Tuning a minibinder against a Bacillus LprI-like protein

Target, a lysozyme inhibitor LprI-like N-terminal domain-containing protein from the Bacillus cereus group: MPRAVDVDKTKDENRKEEKVIEEKPKKEIVITGQKAEYITKLNSIEESLKKLDYLYENGITTEMKEVEVKRYDAWDQALNEIYAVLKKQLSTSEMNTLREKQREWITYRDRKAEEAWNKSGRGTLSGVATISSNANSTRERCYQLVEQYME

Starting binder, 93 residues: DEDNEIITAQDLINILKNYDDEPSKEAIKKLEKYAEVTSSGSESSESKADEAFKKAFKALEELIKKNPDTVNGEFIYQLLIALHKRFKKAKNQ

The predicted pose of the binder on its target:
Amino acid sequence: MPRAVDVDKTKDENRKEEKVIEEKPKKEIVITGQKAEYITKLNSIEESLKKLDYLYENGITTEMKEVEVKRYDAWDQALNEIYAVLKKQLSTSEMNTLREKQREWITYRDRKAEEAWNKSGRGTLSGVATISSNANSTRERCYQLVEQYME
Amino acid sequence: DEDNEIITAQDLINILKNYDDEPSKEAIKKLEKYAEVTSSGSESSESKADEAFKKAFKALEELIKKNPDTVNGEFIYQLLIALHKRFKKAKNQ
């Protein structure tokens, strides 16, 4: 389960901005609007994954595990896409910094998953909690990278 | 150990017992009440279970706000919601 990580809920970032915008010539070079595009993509992934919540309703750990594997895979795929986009856009110096932060984030993600395993009380539920921790960390990392690096 | 284990309110209580603070103890109390209300074959009304669910949910919200390092708060919410939906499905059968 390589790579992924979290933080901050970004759920209601959309305070509507009032619209007081003057004409800015072209601050909208190729990267303008990229943040909004990717936030929309991430929100769509979240919405699609919520359709799986009904599989929790029977309370059966193997069914919950199947949901969490799908959540993790979706967010891992999104993170890899975001990372590849940033690799093409950032300077060498900025990309070296991101690479180092990503290694630190992977260590953090793995520590959180280990804590989830240790504190979940029993067998197959511990496995579900571990995968859920990885999925949640990866979702948050996707939003962090978009917020931090895209405009 | 890949069995199809079925979660219970006690599983949530056991998770929360790994924490030793007042919000966790309060959440445990509310979950114990929820387990009591939902586990008997009594005809305790669905509205009593809904009330106990709301109190447990609110206690978990307070726990997570005060302890953001609590394991995987979103996962704990999902478990409680799933328990209550299962209870309501059984009542509607």

The site is mostly helical. One side comprises target Asp53 to Arg71, including a loop at Asn58 to Ile60; the other runs from Lys112 to Arg139, with a turn at Arg122 and Gly123. The binder meets it mainly with its N-terminal loop, helix 1 and helix 4. Every structure and binding outcome here comes from computation, not experiment. Each variant is built on, and compared with, the current lead, initially the starting binder.

With I7V+D11L+D69P, predicted affinity falls sharply. In the lead, loop residue Ile7 pairs its backbone with target Gly59 and packs against Met64, Asp11 in helix 1 forms a salt bridge with target Arg122, and loop residue Asp69 grazes target Lys112. The variant cannot be placed reliably on the target. Valine offers less packing surface, leucine cannot pair with a charge and proline restricts the backbone, so any of the three could contribute.

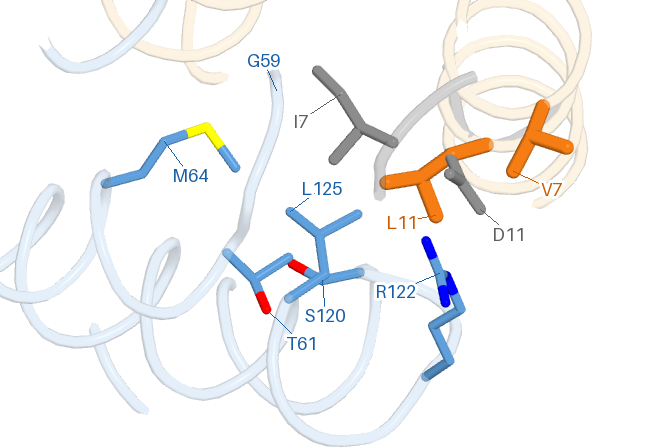
I7V and D11L, overlaid on the lead's pose near target Gly59, Met64 and Arg122, with old side chains gray, new ones orange and target residues blue. The close-ups each come from a single predicted structure, whose polar contacts are dashed; some don't hold up in repeat predictions, and the text doesn't count them.

N18T+A82S leaves predicted affinity about the same. In helix 1, Thr18 still rests against target Lys119 but lacks the hydrogen bond Asn18 makes to its backbone. In helix 4, Ser82 keeps alanine's contact with target Tyr56 and adds hydrogen bonds to the backbone of Tyr56 and Gly59. Binder Lys89 also bonds to target Asn58. These exchanges bring no net benefit, and the lead stays.

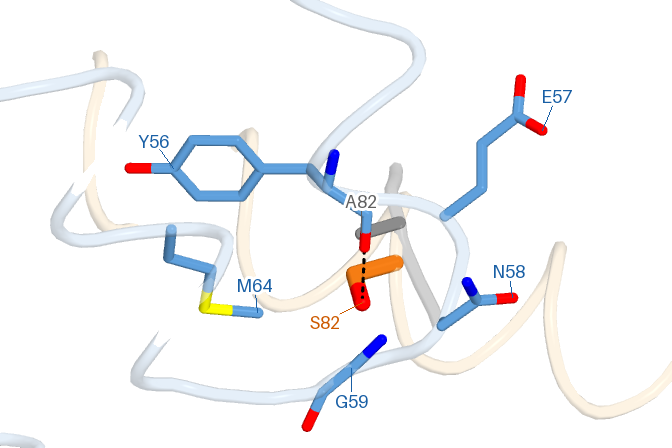
A82S beside target Tyr56, Asn58 and Gly59.

Predicted affinity falls with E5Q+A82Y. Loop residue Gln5 retains the backbone pairing with target Thr61 and adds further contact there. Tyr82 still touches target Tyr56 and now hydrogen-bonds to Asp53, but binder Gln78 loses both of those partners, and binder Asn72 loses its bond to target Asn136. The large ring may displace its neighbor, although the effect of Gln5 cannot be separated out.

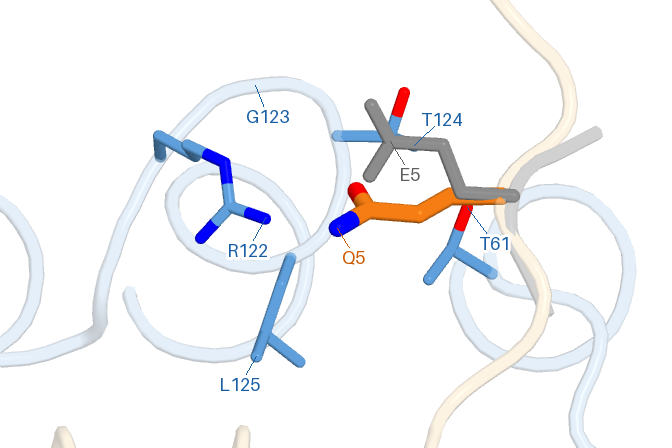
E5Q near target Thr61, Arg122 and Thr124.

The variant E2G+N72S has essentially unchanged predicted affinity. Neither glutamate nor glycine at binder position 2 holds a steady contact. Loop residue Asn72 touches target Ser133 and bonds to Asn136, whereas the shorter serine only brushes Asn136. The bond from binder Lys89 to target Asn58 reappears. Asn72's contacts seem replaceable, but the variant is not adopted.

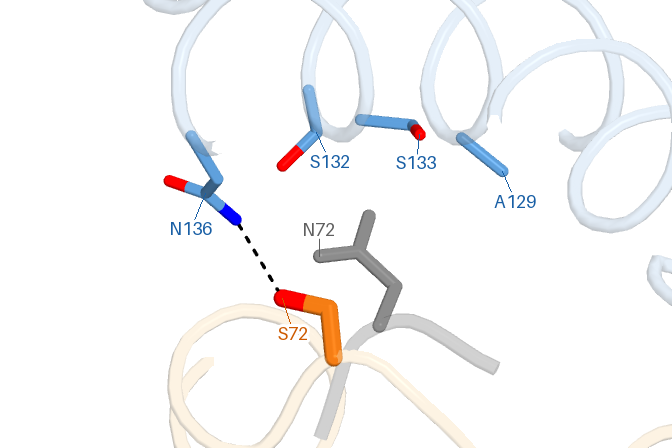
N72S facing target Ser132, Ser133 and Asn136.

For N18T alone, predicted affinity holds steady. Threonine packs against target Lys119, as asparagine does, and a hydrogen bond to that residue now comes from the binder's backbone. The backbone of binder Asp3 also bonds to target Thr61 and Thr62, without evident gain. The lead keeps Asn18.

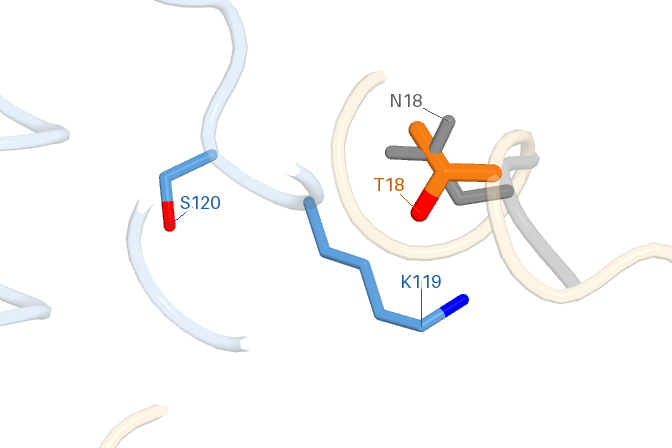
N18T next to target Lys119 and Ser120.

D3E+E74P+R86Q raises predicted affinity. In the N-terminal loop, Asp3 only skims target Thr124, whereas Glu3 packs against Thr62 and pairs backbones with it. In helix 4, Pro74 gives up a salt bridge to target Arg139, and Gln86 trades a bond to the backbone of target Asn58 for packing against Gly59. Binder Lys89 bonds to target Asn58, while binder Asn72 loses its bond to Asn136.

Proline often suits the start of a helix and may steady this one, but no single mutation can be credited. The Arg139 salt bridge is evidently dispensable in this combination. All three mutations enter the current lead.

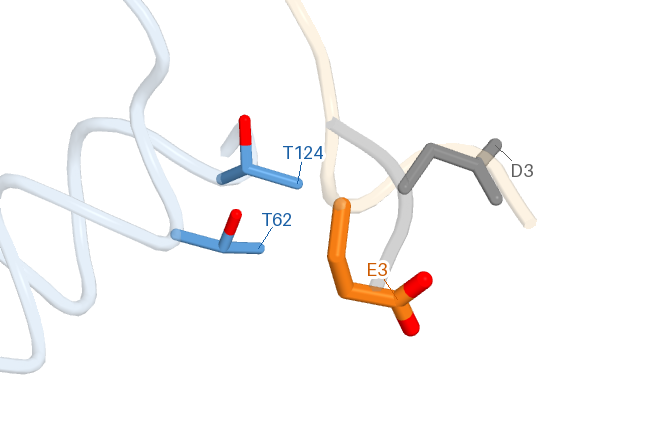
D3E beside target Thr62 and Thr124.

N18E+N72Q+F75Y brings a large fall in predicted affinity. Glu18 touches target Lys119 without bonding to its backbone. Gln72 loses the lead's hydrogen bond to target Ser132 and makes only glancing contacts. Tyr75, in helix 4, preserves phenylalanine's packing against target Val128, Ala129 and Ser132, and adds Leu125. Its hydroxyl may be costly to bury on this largely nonpolar patch, but the contacts do not clearly explain so large a loss.

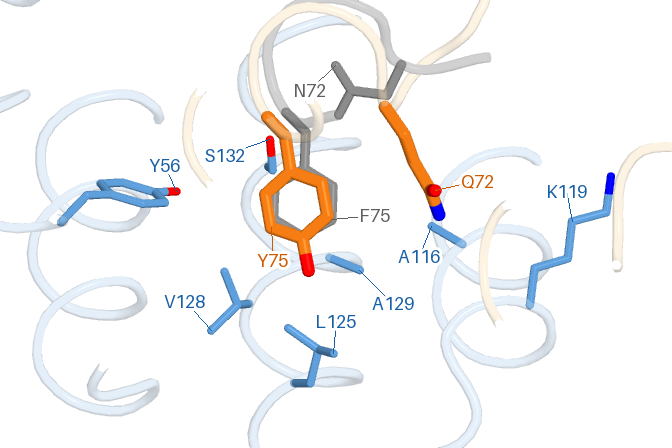
F75Y and N72Q among target Lys119, Leu125, Val128, Ala129 and Ser132.

Predicted affinity barely moves with I7L. Leucine reproduces isoleucine's backbone pairing with target Gly59 and its packing against Gly59 and Met64, while binder Leu79 loses contact with Met64. Two hydrophobic side chains of equal size appear interchangeable here, and Ile7 remains in the lead.

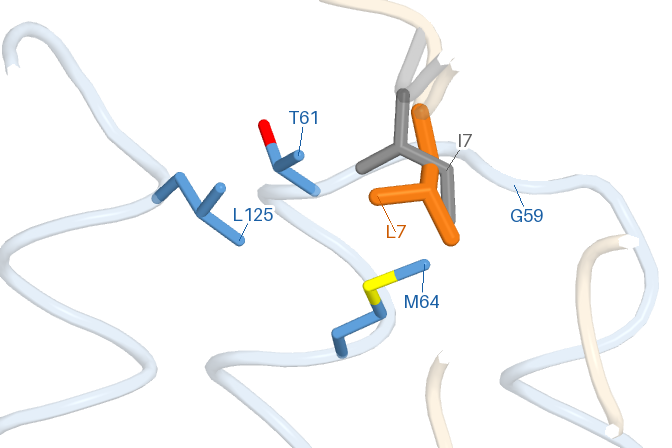
I7L against target Gly59 and Met64.

N4L+P74H+K89N also leaves predicted affinity level. Loop residue Leu4 loses asparagine's hydrogen bond to target Thr62, and Asn89 in helix 4 loses lysine's bond to target Asn58. His74, replacing a proline that hardly meets the target, bonds to target Glu68 and packs against Arg71. Gains may offset losses, or all these contacts may be minor. The lead is retained.

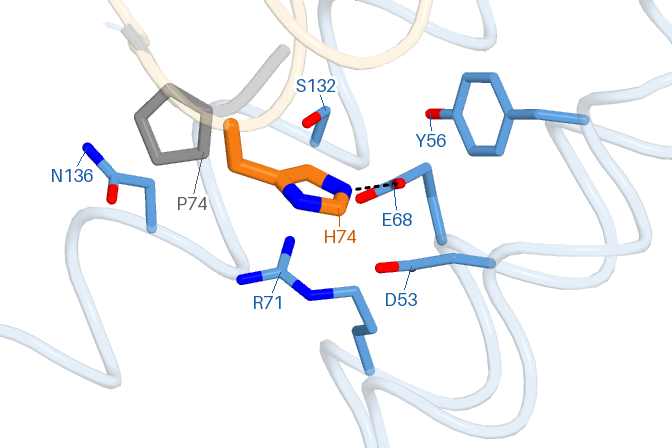
P74H near target Glu68, Arg71 and Asn136.

A82S on its own makes no appreciable difference to predicted affinity. Alanine's packing against target Tyr56 gives way to hydrogen bonds with the backbone of Tyr56 and Gly59. A hydroxyl must shed water to form such bonds, which may cancel their benefit. Ala82 stays.

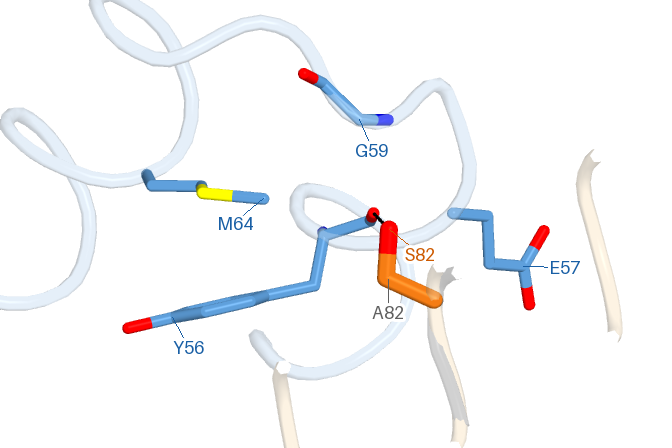
A82S alongside target Tyr56 and Gly59.

With Q78R, predicted affinity rises. Gln78 in helix 4 hydrogen-bonds to target Asp53 and packs against Tyr56. Arginine packs against Asp53, Tyr56 and Arg71 of the target, forms a salt bridge with Glu68 and hydrogen-bonds to Ser132. Binder Asn72 also gains contact with target Asn136. The long, positive side chain links both sides of the site, which probably outweighs repulsion from nearby target Arg71. This gain belongs to a single mutation, and Arg78 joins the current lead.

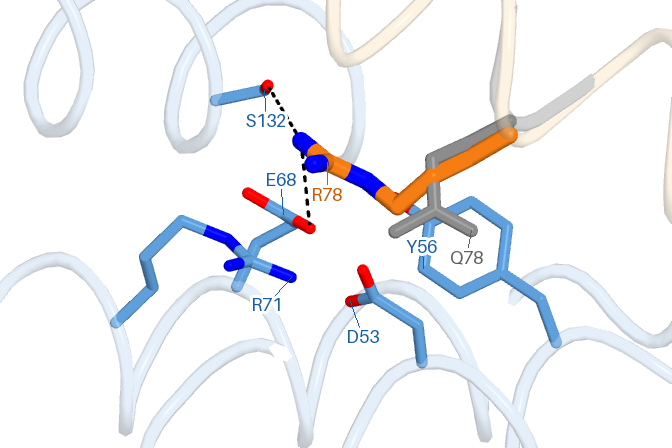
Q78R amid target Asp53, Tyr56, Glu68, Arg71 and Ser132.

Adding N18T to this lead produces no clear change in predicted affinity. Threonine keeps the packing against target Lys119 and drops the bond to its backbone, while binder Arg78 gains a bond to target Tyr56. Asn18's hydrogen bond again seems to matter little, and the lead is unchanged.

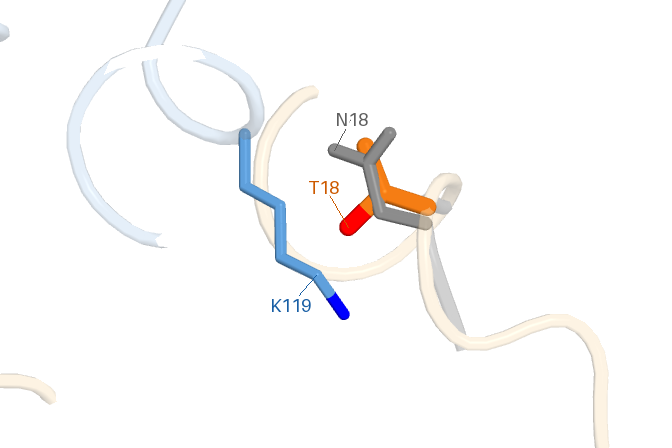
N18T beside target Lys119.

Predicted affinity falls steeply for A82S+K85A. In the lead, Ala82 touches target Tyr56, and Lys85, one helical turn away, packs against target Glu57 and forms a salt bridge with it. No dependable bound arrangement emerges for the variant. Since Ser82 is tolerated in earlier leads, removing the lysine is the likelier cause, though that mutation is not tested alone.

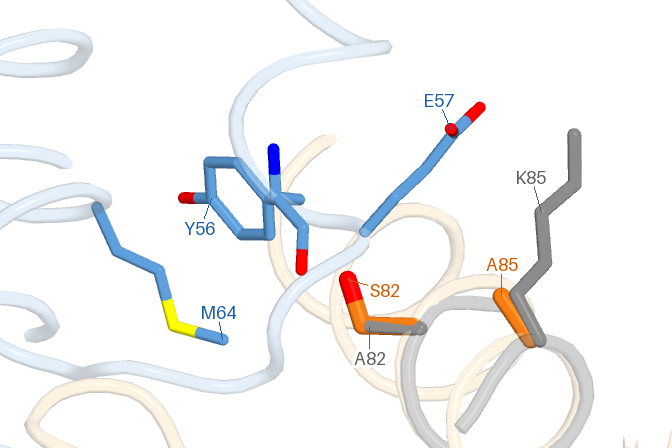
K85A and A82S, overlaid on the lead's pose near target Tyr56, Glu57 and Met64.

F75Q+R78Q+K89R causes a severe fall in predicted affinity. The model leaves the binder's position uncertain. The mutations remove Phe75's ring from target Tyr56, Val128, Ala129 and Ser132, undo Arg78's salt bridge with target Glu68, and replace the lysine that bonds to target Asn58. Earlier leads carry Gln78, and position 89 accepts asparagine in another variant, so suspicion falls mainly on putting polar glutamine in place of Phe75. The three effects are not separated, however.

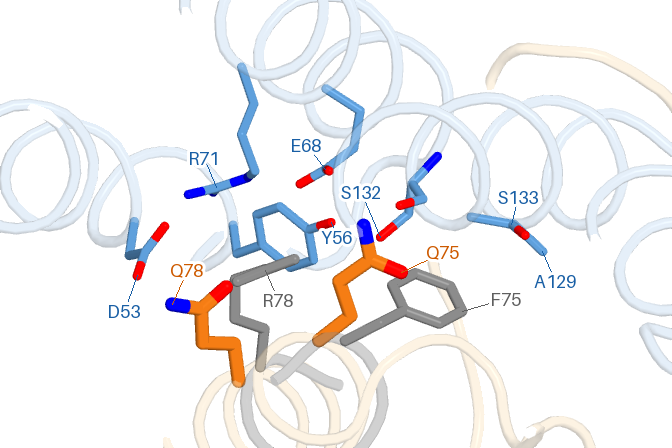
R78Q and F75Q, overlaid on the lead's pose near target Tyr56, Glu68, Ala129 and Ser132.

For I7L+T70I, predicted affinity rises. Leu7 preserves isoleucine's contacts with target Gly59 and Met64. Loop residue Thr70 just grazes target Lys112, and Ile70 has no steady contact at all. The differences lie nearby: binder Ile6 now packs against target Ile60, and binder Val71 against target Glu115 and Ala116. Binder Asp69 and Leu79 lose contact with target Lys112 and Met64, respectively. Because I7L alone is neutral in an earlier lead, Ile70 may help by repositioning its loop, or the two may act together. Both are kept.

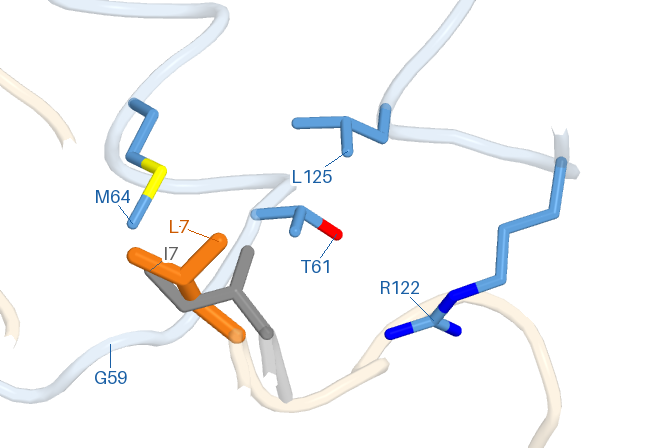
I7L near target Gly59, Thr61 and Met64.

This variant is the best overall. It carries D3E+I7L+T70I+E74P+Q78R+R86Q, has a confidently modelled interface, and far exceeds the starting binder in predicted affinity.

Final binder: DEENEILTAQDLINILKNYDDEPSKEAIKKLEKYAEVTSSGSESSESKADEAFKKAFKALEELIKKNPDIVNGPFIYRLLIALHKQFKKAKNQ

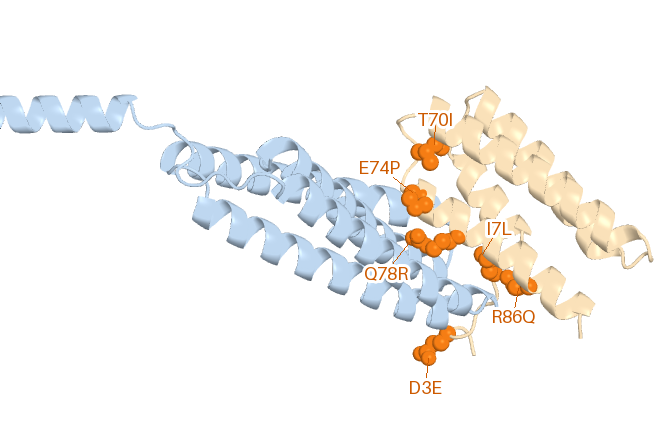
The whole final complex, with the target pale blue, the binder pale orange and side chains that differ from the start shown as orange spheres.

The predictions favor a binder whose helix 4 engages both sides of the site. The clearest preference is for arginine at binder position 78, reaching target Glu68 and Ser132 while lying against Asp53 and Tyr56. They also favor keeping Phe75 on the patch around target Val128 and Ala129, Lys85 opposite target Glu57, and a small residue, alanine or serine, at position 82 beside target Tyr56. Toward the N terminus, the favored designs pair the backbone of positions 5 and 7 with target Thr61 and Gly59, place isoleucine or leucine at position 7 against target Met64, and keep Asp11 opposite target Arg122.

The predictions argue against a polar group at position 75, bulk at 82, a smaller side chain at 7 and loss of charge at 11 or 85, although each warning rests on variants with several mutations. Glu3, Ile70, Pro74 and Gln86 are likewise supported only in combination. Position 18 accepts asparagine or threonine, and extra hydrogen bonds, such as those of Ser82, do not by themselves ensure higher predicted affinity.